# Mutating a minibinder against a Bacillaceae adenylate cyclase

The starting design is an 87-residue minibinder: QTKVINVGDALKAMPGAAQDEDPDADEDLSPEERLKARIRRFLRWLRRQLPDDSNFPDDDDIDWMVDQMDPADLDWWRRLFREAAAQ

Its target is an adenylate cyclase from Bacillaceae: MSQEIEIEFKNLVEENEYHKLMNAFNLKQEDLFSQTNHYFETNDHALKSHKAALRIRKKNDTWTLTLKEPHPEGLLETHDTLTEEEARAWMNNTPTDAPHVMKRLNALQVPVSSLRYLGALTTERIEVPYNETTVVLDKSLYNGQSDYELELEASEKQHGSDVFHSLLSQYDIPKRETPNKIQRFYNSLSETE

Backbone model:
Amino acid sequence: MSQEIEIEFKNLVEENEYHKLMNAFNLKQEDLFSQTNHYFETNDHALKSHKAALRIRKKNDTWTLTLKEPHPEGLLETHDTLTEEEARAWMNNTPTDAPHVMKRLNALQVPVSSLRYLGALTTERIEVPYNETTVVLDKSLYNGQSDYELELEASEKQHGSDVFHSLLSQYDIPKRETPNKIQRFYNSLSETE
Amino acid sequence: QTKVINVGDALKAMPGAAQDEDPDADEDLSPEERLKARIRRFLRWLRRQLPDDSNFPDDDDIDWMVDQMDPADLDWWRRLFREAAAQ
Repeated sequence: MSQEIEIEFKNLVEENEYHKLMNAFNLKQEDLFSQTNHYFETNDHALKSHKAALRIRKKNDTWTLTLKEPHPEGLLETHDTLTEEEARAWMNNTPTDAPHVMKRLNALQVPVSSLRYLGALTTERIEVPYNETTVVLDKSLYNGQSDYELELEASEKQHGSDVFHSLLSQYDIPKRETPNKIQRFYNSLSETE
Repeated sequence: QTKVINVGDALKAMPGAAQDEDPDADEDLSPEERLKARIRRFLRWLRRQLPDDSNFPDDDDIDWMVDQMDPADLDWWRRLFREAAAQ
């Protein structure tokens, strides 16, 4: 559909700043889209060593187990649809049959019995059009903590930058280093080793 | 179900893919950081070309994947962009 290049700006925000933005855009909790990803790895990081990742995503009423791995010509994605019971079994470290993913894990020489559930990353997201951009507000929940993020998506860099920095200034939000959301999830796990 | 997404073919189809211009060039980014930004923009564009594929990496997945790229991955992408520009 879209042929446009998308340019993105990101800034972590504090809880009170998030609520100021929610109020400013007249947004409420019921407007949130929610997505939960459940991540898996081995103790010796075998998936990462293959530059691979394994997750279950619940989207609507569908649970999908996905293995992502590199391919010489691009990206290889392998999916198995799970029932809720099967997904919960995976998350209890008692994986059920997943023929496509297990075939690939075998090819990578990663034993399914070595996989362990790392935890969940839940994103509650609202997107709102604003001044020919898209403003995105995220609340992320993982490993007993939460953080908040302001994002802005634009088709033109200078306009996007102007709108983004105007928002930060208007709401007295300082510029903050904003590591990737999944990296923040993984970083939180190393504190419990 | 297993899918191979051929990034070389997709890149040749991307508008402006043959151009060596970087729309994020207003920042003092290293060459590697600029390459990663270019890869992110391409993968996000590719995601939008596959609207019915709910299993294609979303923006957070893409950002994380690109952040994990090592120098060999980046060399592979440099060659891919050069080959696309040569056509």

The binder's first strand pairs backbone to backbone with the target strand carrying L75, E77 and H79. Binder D58, D60 and D61 face a basic patch formed by target R55, R57, K68, R125 and K181, while binder W64 rests against target I182 and Y186. Arginines on the binder's second helix meet target E6 and E8.

All structures and binding outcomes here are computed, and none has been checked by experiment. Each mutant is made from, and compared with, the best design so far, called the reference.

1. R44H/D58L is predicted to bind worse than the starting design. In the reference, binder R44 forms a salt bridge with target E8, and binder D58 bonds to target Q35 and R57. The mutant has no reliable pose, but losing two complementary charges is a plausible cause.

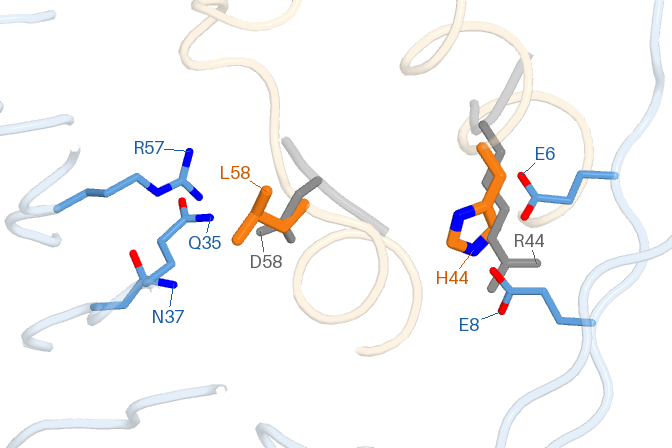
D58L and R44H, with old side chains in gray, new ones in orange, and target E6, E8, Q35, N37 and R57 in blue. Each close-up shows one of several predicted models, with close polar atoms joined by dashes; some don't hold up in repeat predictions, and the text doesn't count them.

2. Q1R/D24E leaves predicted affinity about the same, so the reference stays. Binder position 1 holds target H79 and H100 through its backbone, which arginine also provides. Binder residue 24 trades contact with target K157 for packing against target I7.

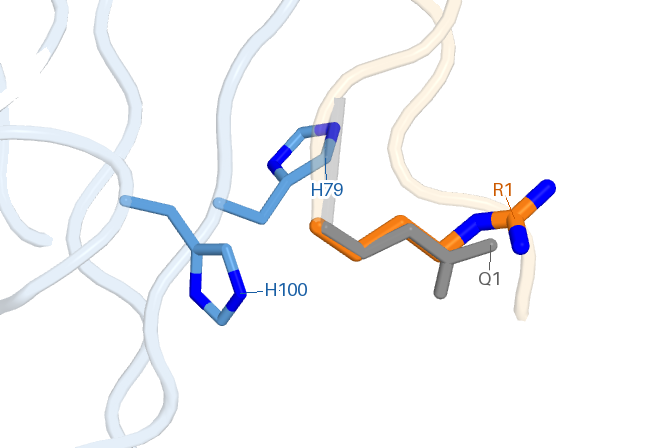
Q1R beside target H79 and H100.

3. R47E/P57V/D63L/D70L is strongly disfavored by the calculation. Binder R47, D63 and D70 originally pair with target E6, K10 and K51, respectively, and binder P57 lies against target K68. Reversing one charge and removing two probably hurts, though the mutant cannot be placed well enough to tell.

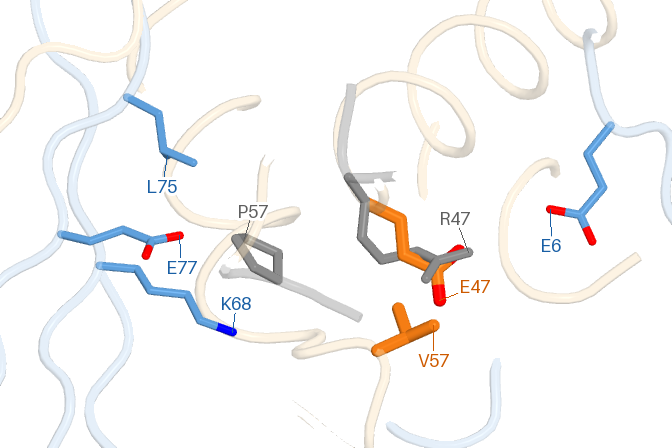
P57V and R47E laid onto the reference pose, with target E6, K68, L75 and E77.

4. With D61E, predicted affinity increases, and this mutant becomes the reference. Glutamate keeps the salt bridges to target R55 and R57, gives up the one to K68, and adds a hydrogen bond to target Y39. Its extra methylene likely carries the same charge to a better spot in the basic patch.

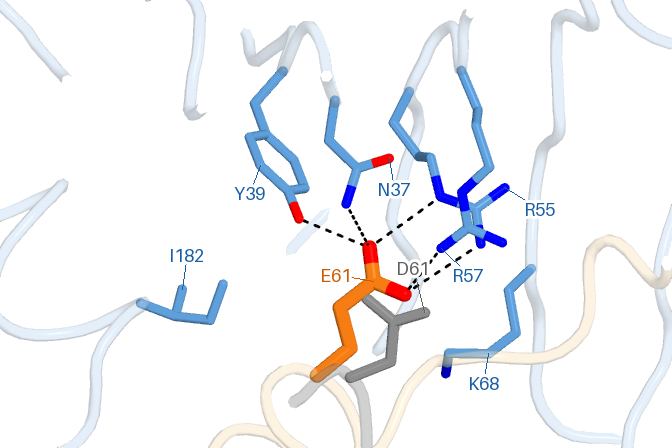
D61E among target Y39, R55, R57 and K68.

5. Computed binding goes up sharply for V7F/N55Y, and both mutations carry forward. Binder F7 keeps its backbone bond to target E73 and extends its packing from G74 to L75. Binder Y55 touches target H79 as well as T64. The larger side chains may cover more surface, but their contributions cannot be separated.

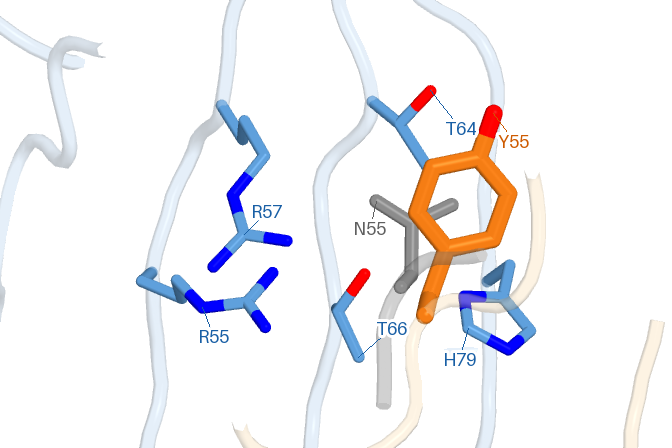
N55Y with target R55, T64, T66 and H79.

6. I5Y makes no clear difference to computed binding and is not kept. The binder's tyrosine preserves the backbone pairing with target L75 and adds packing there. Hydrogen bonds to target R55 and Y39 disappear elsewhere, perhaps offsetting that gain.

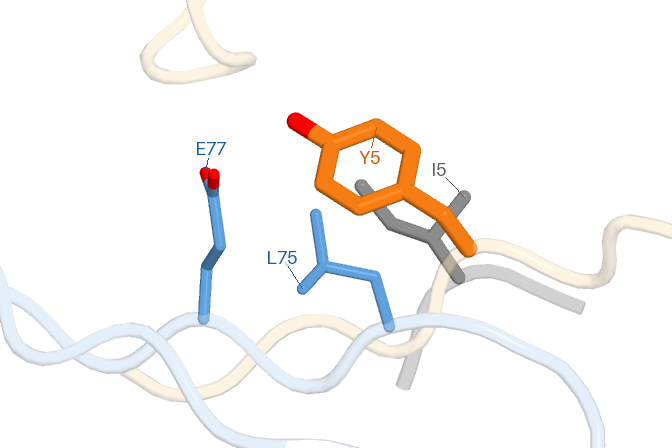
I5Y alongside target L75 and E77.

7. D24Y/S54P/Y55N/W64Y is predicted to bind better and becomes the reference. Binder P54 makes backbone hydrogen bonds to target R55 and R57 where serine had no lasting contact, possibly because proline stiffens the loop. The restored binder N55 bonds to target T66 and H79. Binder residue 24 shifts from target I7 and K157 to E6, while binder Y64 keeps tryptophan's packing partners but loses its hydrogen bond to target Q183. No single mutation can take the credit.

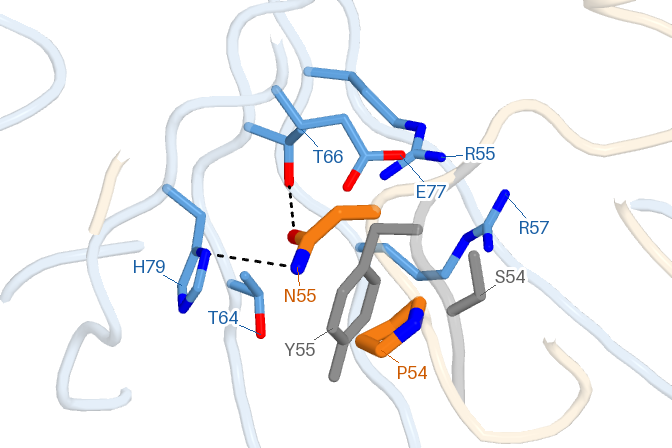
Y55N and S54P near target R55, R57, T66 and H79.

8. Predicted affinity decreases with I5K/D28T/D63N/Y64Q. Binder positions 28 and 63 lose salt bridges to target K157 and K10, and binder Q64 no longer reaches target Y186. These losses seem to outweigh the glutamine's new hydrogen bonds to target N180 and Q183, and a salt bridge from binder K5 to target E77.

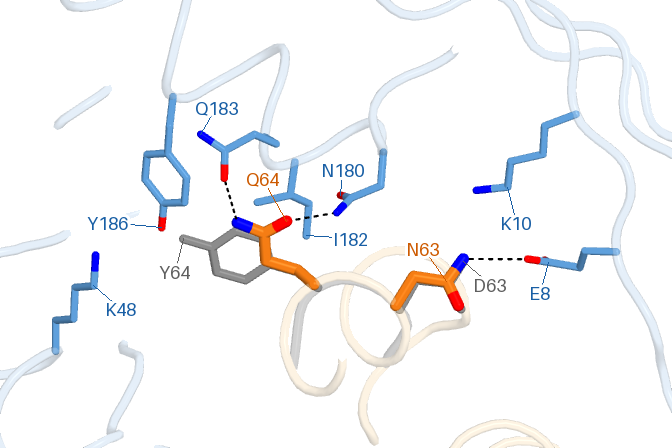
Y64Q and D63N with target K10, N180, I182, Q183 and Y186.

9. P57M is predicted to bind about as well as the reference, which stays in place. Methionine still leans on target K68, though not on L75. Neighboring binder residues exchange some contacts for others, suggesting that the loop can adjust to this uncharged replacement.

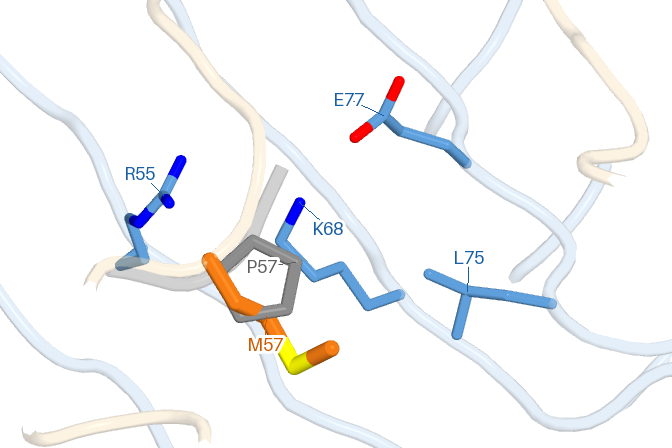
P57M near target R55, K68, L75 and E77.

10. For F7L/D73E, computed binding holds steady, and neither mutation is kept. Binder L7 retains its contacts with target E73 and G74 but lets go of L75, so the aromatic ring appears dispensable. Binder E73 pairs with target K51 just as aspartate does.

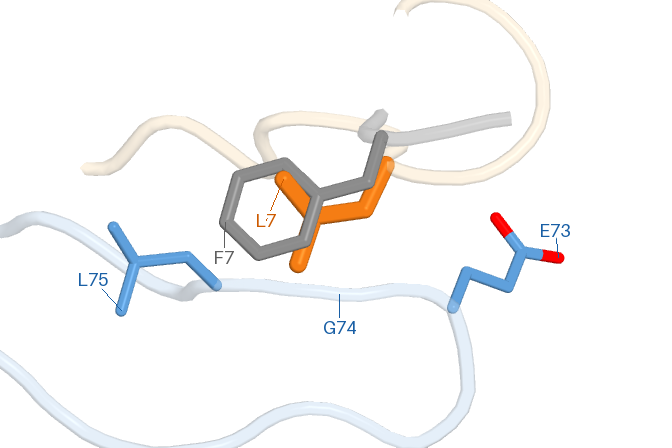
F7L beside target E73, G74 and L75.

11. F7D/R44P/D58P/D70P is predicted to bind far worse. It puts a charge where binder F7 meets target G74 and L75, and removes the side chains that pair with target E8, R57 and K51. Proline at 44 may also distort the binder's second helix. Without a dependable pose, these explanations remain inferences.

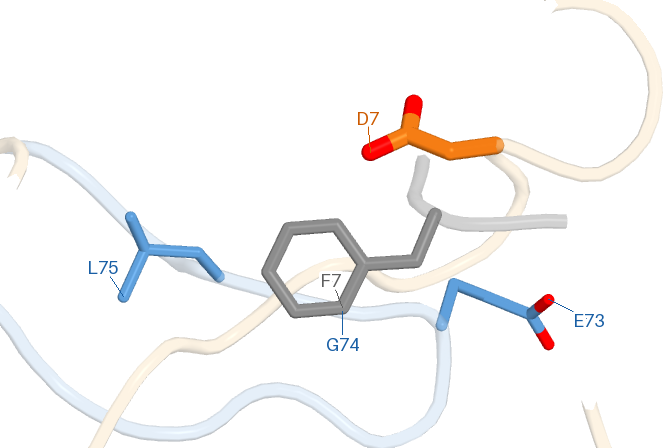
F7D laid onto the reference pose, with target E73, G74 and L75.

12. Computed binding goes down with T2N/K3E/V4S/R48L. Binder T2 packs against target L76 and hydrogen-bonds to T78, whereas asparagine only grazes them. Binder E3 keeps its backbone pairing but brings a negative charge near target E77. Either change could be costly. Binder S4 adds a hydrogen bond to target H71, and binder position 48 has little contact to lose.

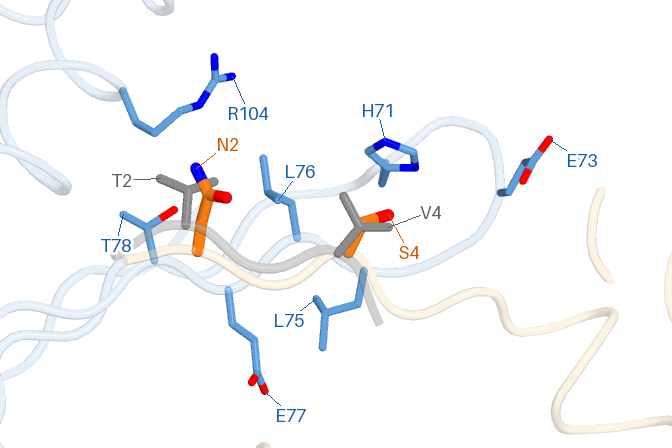
T2N and V4S with target H71, L76, E77 and T78.

13. P57R is disfavored by the calculation. The binder loses proline's packing against target K68 and L75, and the new arginine sits close to target R125. Repulsion in this already basic region is a likely contributor.

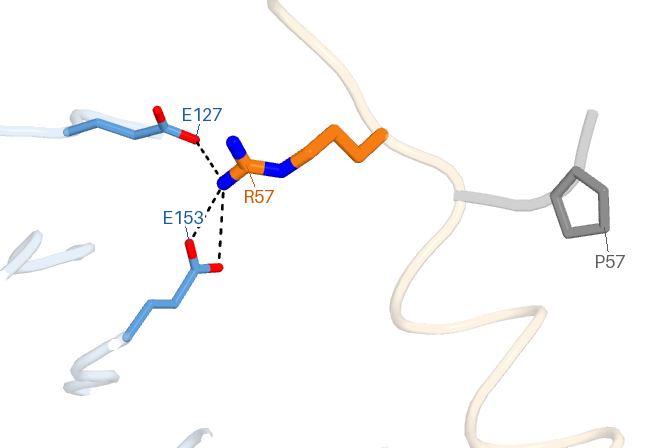
P57R with the old binder laid onto the new pose, showing target E127 and E153.

14. D28L/P57E is predicted to bind worse. Binder L28 cannot form aspartate's salt bridge with target K157. Binder E57 touches target K68 without forming a salt bridge and loses contact with target L75. Either mutation could be responsible.

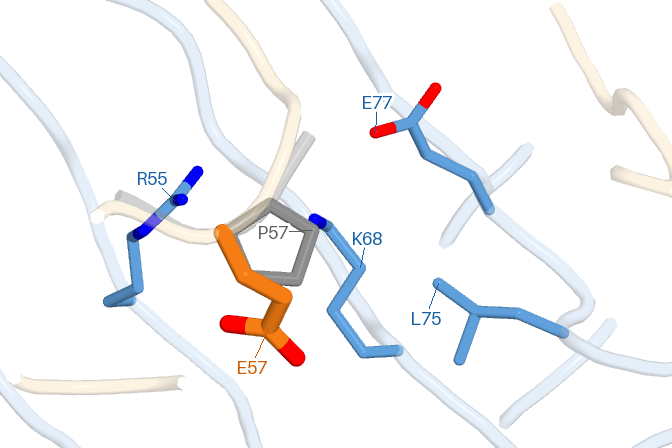
P57E near target R55, K68, L75 and E77.

15. Predicted affinity is essentially unchanged by Q1R/D26Q, and the reference stands. Binder R1 maintains the backbone pairing with target H79. Binder Q26 gives up the salt bridge to target K157, but binder E27 now packs against that lysine, which may compensate.

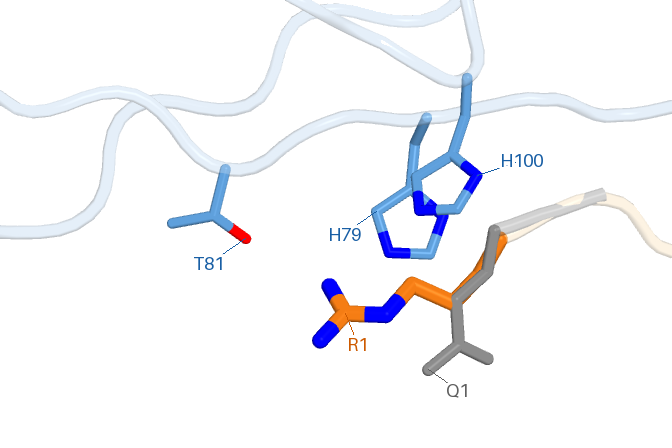
Q1R with target H79, T81 and H100.

16. R48K is neither favored nor disfavored by the calculation and is not adopted. Binder R48 only brushes target E4 and I5, while lysine forms salt bridges with target E6 and E153. The contacts do not explain why this brings no gain.

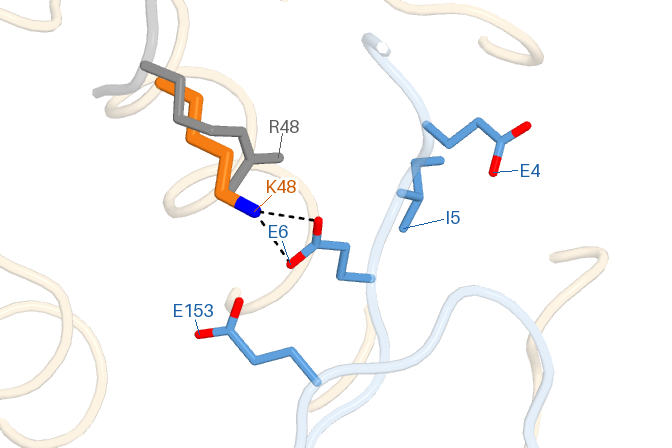
R48K among target E4, I5, E6 and E153.

The best design overall is mutant 7: QTKVINFGDALKAMPGAAQDEDPYADEDLSPEERLKARIRRFLRWLRRQLPDDPNFPDDDEIDYMVDQMDPADLDWWRRLFREAAAQ

It differs from the start by V7F/D24Y/S54P/D61E/W64Y, with position 55 back at asparagine. It is predicted to bind far better than the starting design, and its interface is modelled with confidence.

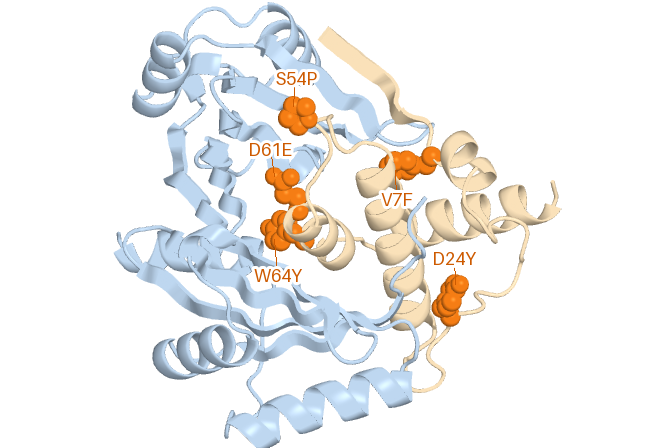
The final complex, with the target in pale blue, the binder in pale orange, and side chains that differ from the start as orange spheres.

The predictions favor a binder that pairs its first strand with target L75 to H79 and presents acidic side chains to the basic patch. Along that strand, binder positions 1 and 5 bond through the backbone and tolerate arginine and tyrosine, respectively, while T2, K3 and V4 are best kept as a group. Just beyond it, position 7 suits a hydrophobic residue such as phenylalanine or leucine.

At the basic patch, the favored binder has D58, D60 and E61, with glutamate at 61 the only gain traced to a single mutation. It also has a loop around P54 that offers backbone bonds to the target's arginines, uncharged proline or methionine at 57, and an aromatic residue at 64 against target I182 and Y186. Binder D28, R44, D63 and D70 supply further salt bridges.

The calculation argues most directly against arginine at binder position 57. It also disfavors mutants that strip several salt bridges at once, along with combinations that put an acid at binder position 3 or 7, or a proline in the second helix.